Side-chain swaps in a minibinder against an oomycete FYVE-type protein

The target is a FYVE-type domain-containing protein from Oomycota.

Target sequence: MIKRSGTSNVELMEKLLRYKSDPLKIDFMKRTPLHYCMEKGMEDEAIVLMRHGADMNIPDGEGVRVVVHPKATNLLRYLSATPSWISDADIHECMICLEPFPFFSRKHHCDRCGRISCSDCSSASSSWKGRFCFDCKHYQHAT

Starting binder sequence: MKKKYKKLDKKHKKKLKKFFKNDKVPEEERKYYRTFLIGLYEFLSSDDNPLSKEEIEEIMDLAFEVMKNEVSSGNSNSLDLLFMFFGPPIQ

Backbone model:
Amino acid sequence: MIKRSGTSNVELMEKLLRYKSDPLKIDFMKRTPLHYCMEKGMEDEAIVLMRHGADMNIPDGEGVRVVVHPKATNLLRYLSATPSWISDADIHECMICLEPFPFFSRKHHCDRCGRISCSDCSSASSSWKGRFCFDCKHYQHAT
Amino acid sequence: MKKKYKKLDKKHKKKLKKFFKNDKVPEEERKYYRTFLIGLYEFLSSDDNPLSKEEIEEIMDLAFEVMKNEVSSGNSNSLDLLFMFFGPPIQ
């Protein structure tokens, strides 16, 4: 068997996650491993984390969640656990289109990824019962 | 962070010294690699892990491969990420 040089760190991470079933049990600094992967562009590693139940909705020390990162939509395909609830009290703009919420507008949660959206960025689904952002509706059909 | 650095057995200490020499690891970087390997071994050997001695060895060998690749590439992104699972905070 020929090992790919760029996969040794992925292989090691897979083994660590398999033998320790919960990456969230590991003492993280202010940033989660997902935050680090997004900052450094480590997509293969981020996918491994997502497949092992990593949570995109944990804020770092500055309040930033991975789920708002521009490239995070690619990771939603691999969502394998219910992300942390995001309180809409602190969210002043749609997390998908980035438009500020008007004073009297309704804020909606995506029932899959947990992002807070305006009415235009999510909709009800008869097939899966609930309200889902456009990205999550797309990925649910693809699975 | 300074606790438990003396838990590497003689086999892994020897491999680490060989790694530093063969891969020409700068002296100022050796503490980082030593800390990583010690922390990984302590993590794998903890009472909370149901790993056999053979499984631990397999993972340790893989860790040496990762370290060799990081020295060759000139970046530490993979080790920094792995460190988050068991090591001290990344500065």

All structures and outcomes here are computed, and none has been confirmed by experiment.

The first trial is L62F+L81S. Binder L62, in helix 3, rests against target E11, L12 and K15, while binder L81, in helix 4, nestles among target M13, P33, Y36, C37, M42 and E45. Together, the swaps appear to disfavor binding strongly, and the starting design remains the baseline. The model finds no reliable complex. Serine would leave the largely nonpolar site at 81 underfilled, though phenylalanine may contribute to the loss.

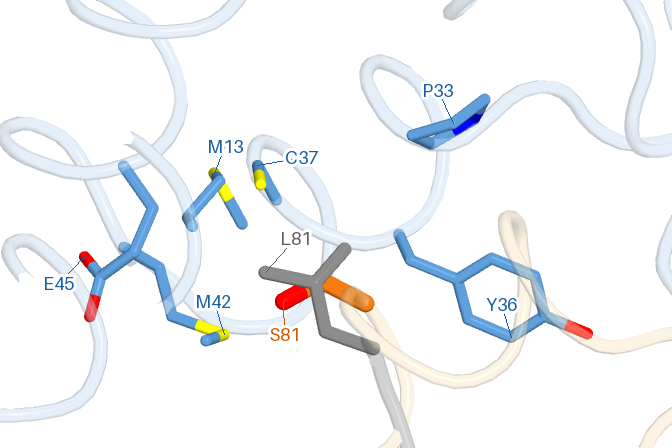
L81S among target M13, P33, Y36, C37, M42 and E45, with the old side chain gray, the new one orange and target residues blue. Each close-up shows one of several predicted models, with close polar atoms joined by dashes; only those that persist from model to model count as bonds in the text.

V66I alters a helix 3 valine that touches target S8, N9 and L12. Its predicted consequence for complex formation is negligible, and the baseline stands. Isoleucine keeps S8 and L12 but loses N9, suggesting room for an extra carbon without any reward.

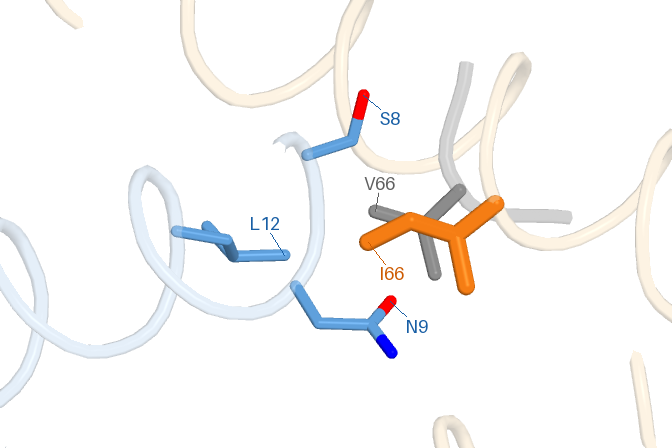
V66I beside target S8, N9 and L12.

L62Y+N69D changes the leucine lying against target E11, L12 and K15, and a helix 3 asparagine that grazes target S5 and S8. The variant is expected to fall short of the baseline in binding. Tyrosine retains all three partners, aspartate grazes only S8, and binder F85 loses target M13. The ring may shift the neighboring packing, but the new charge could also be responsible.

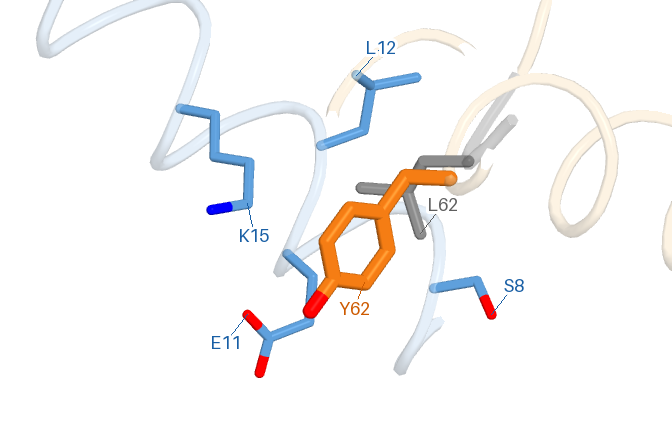
L62Y beside target S8, E11, L12 and K15.

In N49W+V66S+M84S, binder loop residue N49 starts out brushing target Y19 and K20, V66 touches target S8, N9 and L12, and M84 in helix 4 covers target T32, P33 and Y36. Introducing the swaps lowers predicted binding. Tryptophan settles against Y19 and K20, and S66 hydrogen-bonds to N9, but S84 loses all three partners and only skims target K25. The nonpolar packing lost to the two serines probably outweighs the gains.

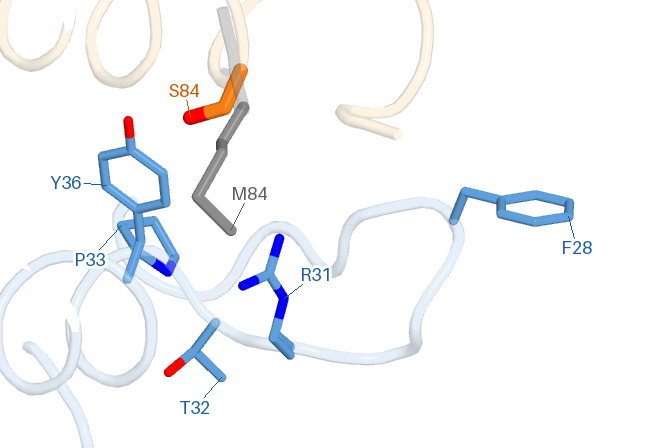
M84S near target R31, T32, P33 and Y36.

L40Q+E55Y+E58K spans binder helices 2 and 3. L40 and E55 make only glancing contact with target L16 and Y19, respectively, whereas E58 forms a salt bridge with target K15. Per the model, the combination probably impairs recognition severely. No dependable complex emerges. Replacing an attractive charge pair with two lysines is a plausible cause, although the swaps cannot be separated.

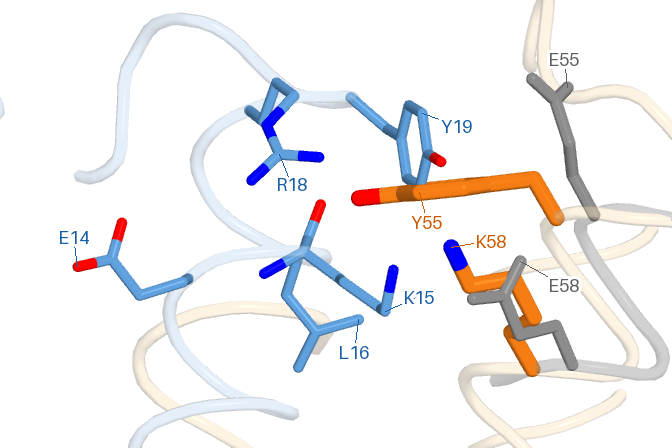
E58K and E55Y near target K15, R18 and Y19, with the variant laid onto the earlier design's pose.

L62I+S78P replaces the leucine on target E11, L12 and K15, along with a helix 4 serine that hydrogen-bonds to target N9. Predicted binding places the pair far below the baseline, with no settled placement on the target. Proline removes that bond and may distort the helix, while isoleucine branches closer to the backbone than leucine and may fit differently.

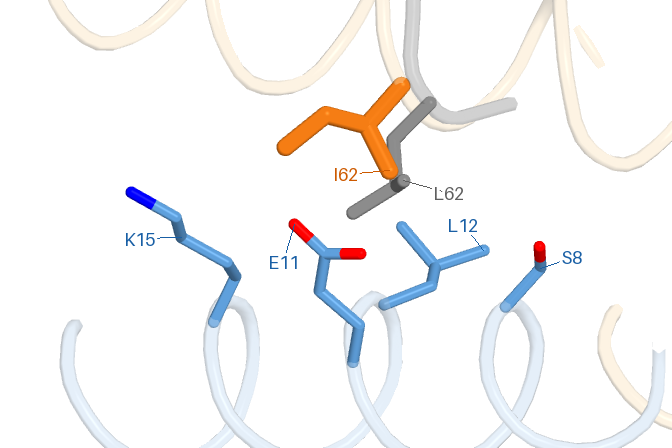
L62I beside target S8, E11, L12 and K15.

N77P+S78I+M84F lies wholly in binder helix 4. N77 touches target K40 and M42, S78 bonds to target N9, and M84 covers target T32, P33 and Y36. As a set, the swaps appear binding-neutral and are not kept. P77 adds Y36, and I78 trades the hydrogen bond for packing against N9 and M42. F84 keeps the methionine's partners, adding target D27 and a backbone hydrogen bond to target K25. These positions seem to accept other nonpolar shapes, though gains and losses may cancel.

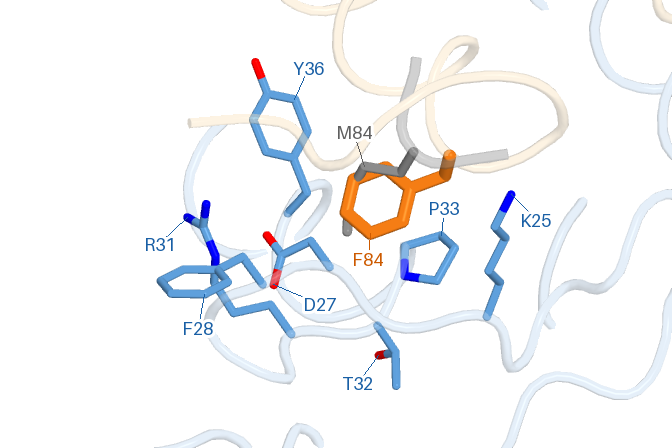
M84F beside target K25, D27, T32, P33 and Y36.

L62V+L82Q+F86L again changes the leucine on target E11, L12 and K15. In helix 4, binder L82 contacts target L12 and M13, and F86 skims target L16. The predicted consequence is a large loss, and no trustworthy complex forms in the model. Shortening 62 while making 82 polar plausibly strips nonpolar cover from target L12, which both leucines share.

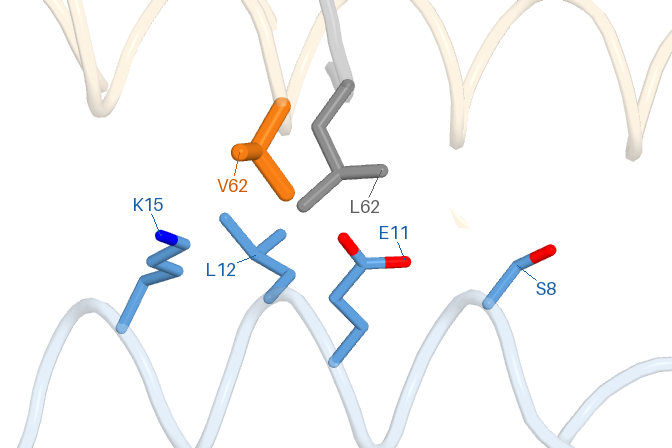
L62V beside target S8, E11, L12 and K15.

L62Q+F85K pairs a swap at that same helix 3 leucine with one in helix 4, where binder F85 lies against target M13, L17, P33 and L49. The variant is expected to bind far less well than the baseline. Its position on the target is unresolved. Lysine would bring a charge into an oily pocket, and glutamine would put an amide against target L12; either could be costly.

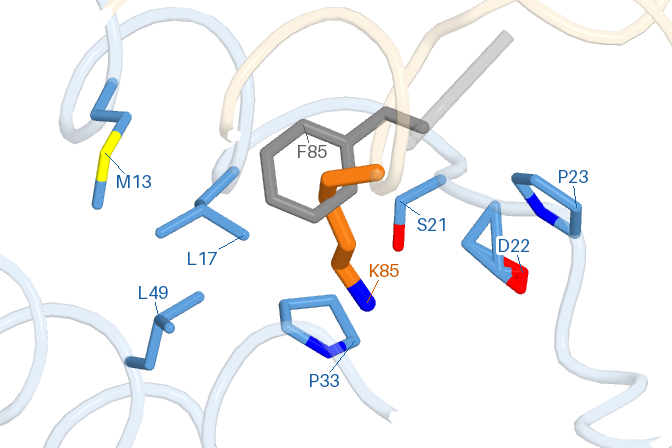
F85K among target M13, L17, P33 and L49.

N69L replaces the helix 3 asparagine that grazes target S5 and S8. Introducing it leaves predicted binding essentially intact, and the baseline is unchanged. Leucine makes fuller contact with S5, but this polar edge probably offers little nonpolar surface to bury.

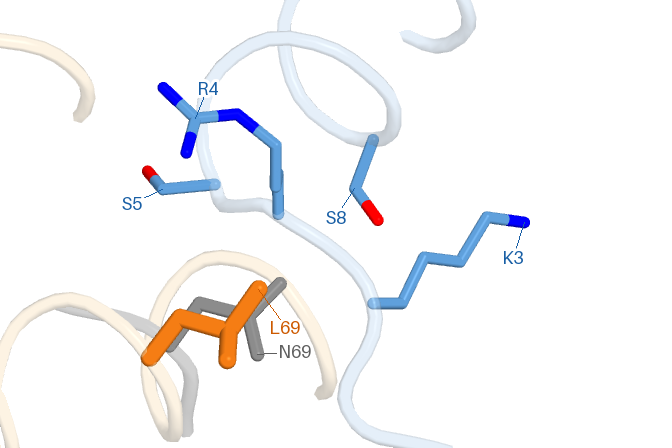
N69L near target K3, R4, S5 and S8.

D48E lengthens a binder loop residue that only brushes target K20. Per the model, it probably leaves recognition as it was, and it is not retained. Glutamate also just brushes K20, so the longer reach apparently yields no useful charge pair.

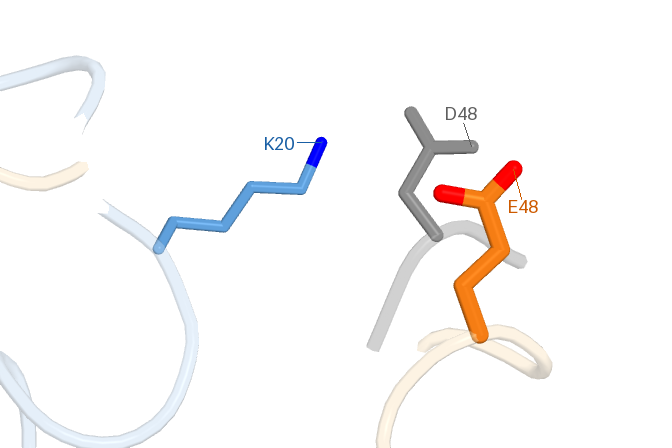
D48E near target K20.

I59Y+N77D+D80N involves binder helices 3 and 4. I59 touches target K15 and Y19, N77 touches target K40 and M42, and D80 hydrogen-bonds to target Y36. Predicted binding places the variant above the baseline, and all three swaps are carried forward. Y59 lies along target L12, K15 and L16 and hydrogen-bonds to the backbone of K15. D77 gains a salt bridge with K40 and a hydrogen bond to Y36, while N80 preserves its own bond to Y36. Broader packing and charge pairing may both help, but no swap is tested alone.

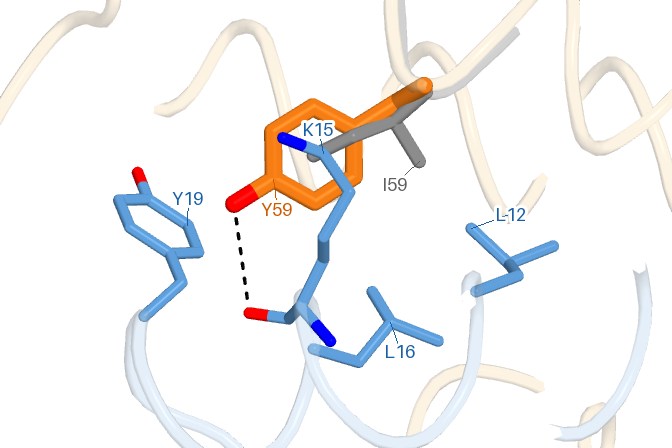
I59Y beside target L12, K15, L16 and Y19.

S78K replaces the helix 4 serine hydrogen-bonded to target N9. Taken on its own, it appears to favor binding, and it joins the baseline. Lysine gives up the bond but still lies against N9, and binder L62 picks up target S8. The contacts do not clearly explain the gain; attraction to nearby target E45 is possible, although no salt bridge is seen.

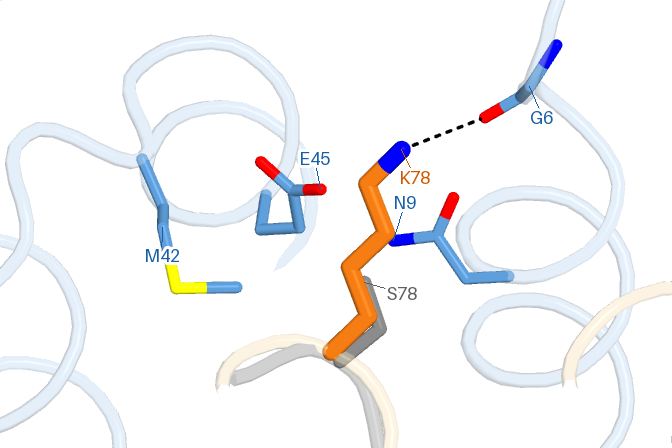
S78K near target G6, N9, M42 and E45.

F85L+F86V shrinks two helix 4 rings. In the current baseline, binder F85 touches target M13, L17, S21, P33 and L49, and F86 touches target L16. The predicted consequence is a gain, and both swaps are kept. L85 holds M13 and P33, loses L17 and L49, and makes a backbone hydrogen bond to S21, while V86 still meets L16. Smaller nonpolar side chains may let the helix seat more comfortably despite reaching fewer residues.

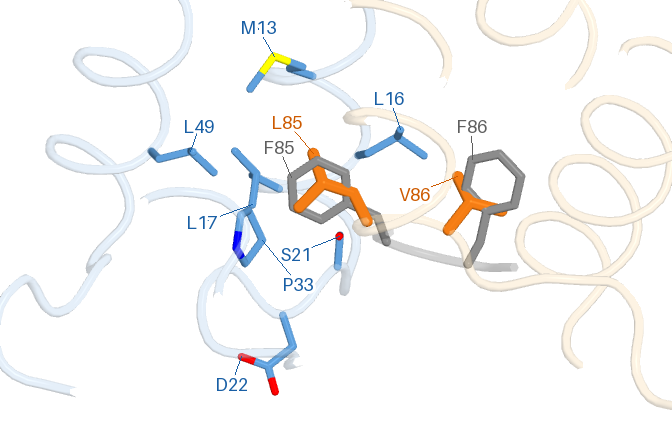
F85L and F86V near target M13, L16, L17, S21, P33 and L49.

E58D+Y59D+L82K changes the binder's salt bridge partner for target K15, the tyrosine along target L12, K15 and L16, and the leucine now touching target N9, L12 and M13. The variant is expected to fall far short of the baseline in binding. The model cannot place it convincingly. Two new charges would face a nonpolar patch, and the shorter acid at 58 may struggle to reach K15.

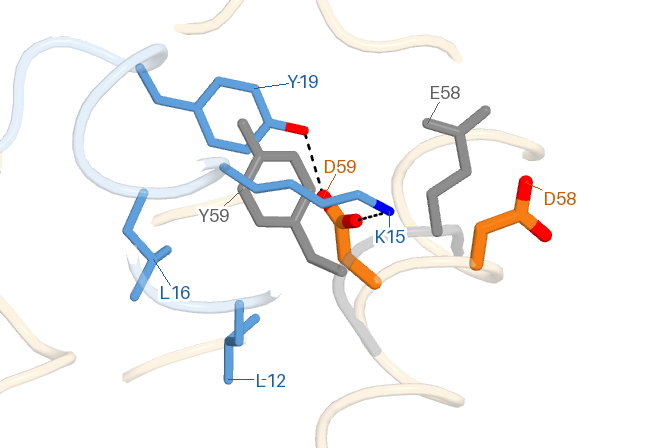
Y59D and E58D near target L12, K15, L16 and Y19.

L44I alters a helix 2 leucine that rests on target Y19. Introducing it leaves predicted binding about the same, and the baseline stands. Isoleucine only skims target L16 and Y19, suggesting that close packing here matters little.

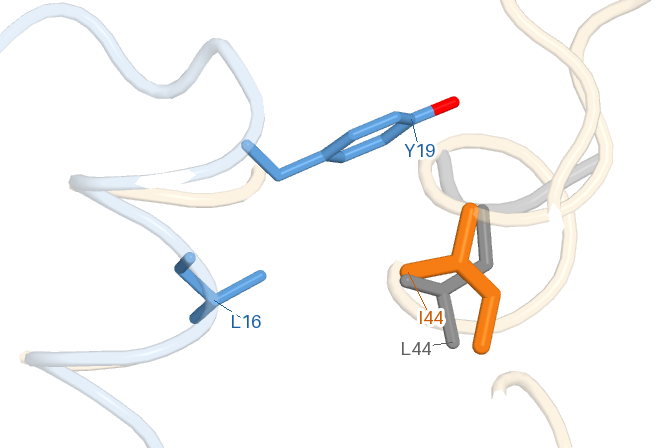
L44I near target L16 and Y19.

The best design overall carries I59Y+N77D+S78K+D80N+F85L+F86V. It is predicted to bind far better than the starting design, with a confidently modelled interface.

Final binder sequence: MKKKYKKLDKKHKKKLKKFFKNDKVPEEERKYYRTFLIGLYEFLSSDDNPLSKEEIEEYMDLAFEVMKNEVSSGNSDKLNLLFMLVGPPIQ

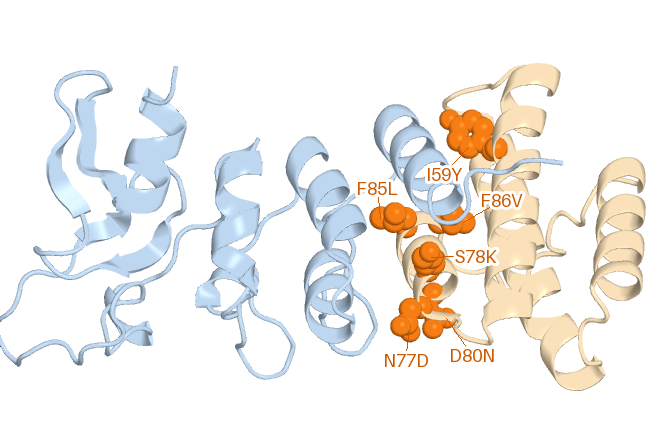
The whole final complex, with the target pale blue, the binder pale orange and side chains that differ from the start shown as orange spheres.

The predictions favor a nonpolar core from binder helices 3 and 4. Binder Y59, L62, L82 and V86 cover the target surface around L12 and L16, while binder L81, M84 and L85 cover that around target M13, P33 and Y36. Leucine is the safest choice at 62, since every variant replacing it fares worse, though always with other swaps present. Position 84 seems to need a sizable nonpolar side chain, whereas 85 and 86 do better as a smaller aliphatic pair.

Around this core, the predictions favor binder E58 opposite target K15, D77 opposite target K40, a hydrogen-bonding group at 80 for target Y36, and lysine at 78. Conservative swaps at binder 44, 48 and 66, and leucine at 69, bring little. The changes to avoid, all inferred from combined swaps, are small polar or charged side chains at core positions 59, 81, 82, 84 and 85, a positive charge at 58 and proline at 78.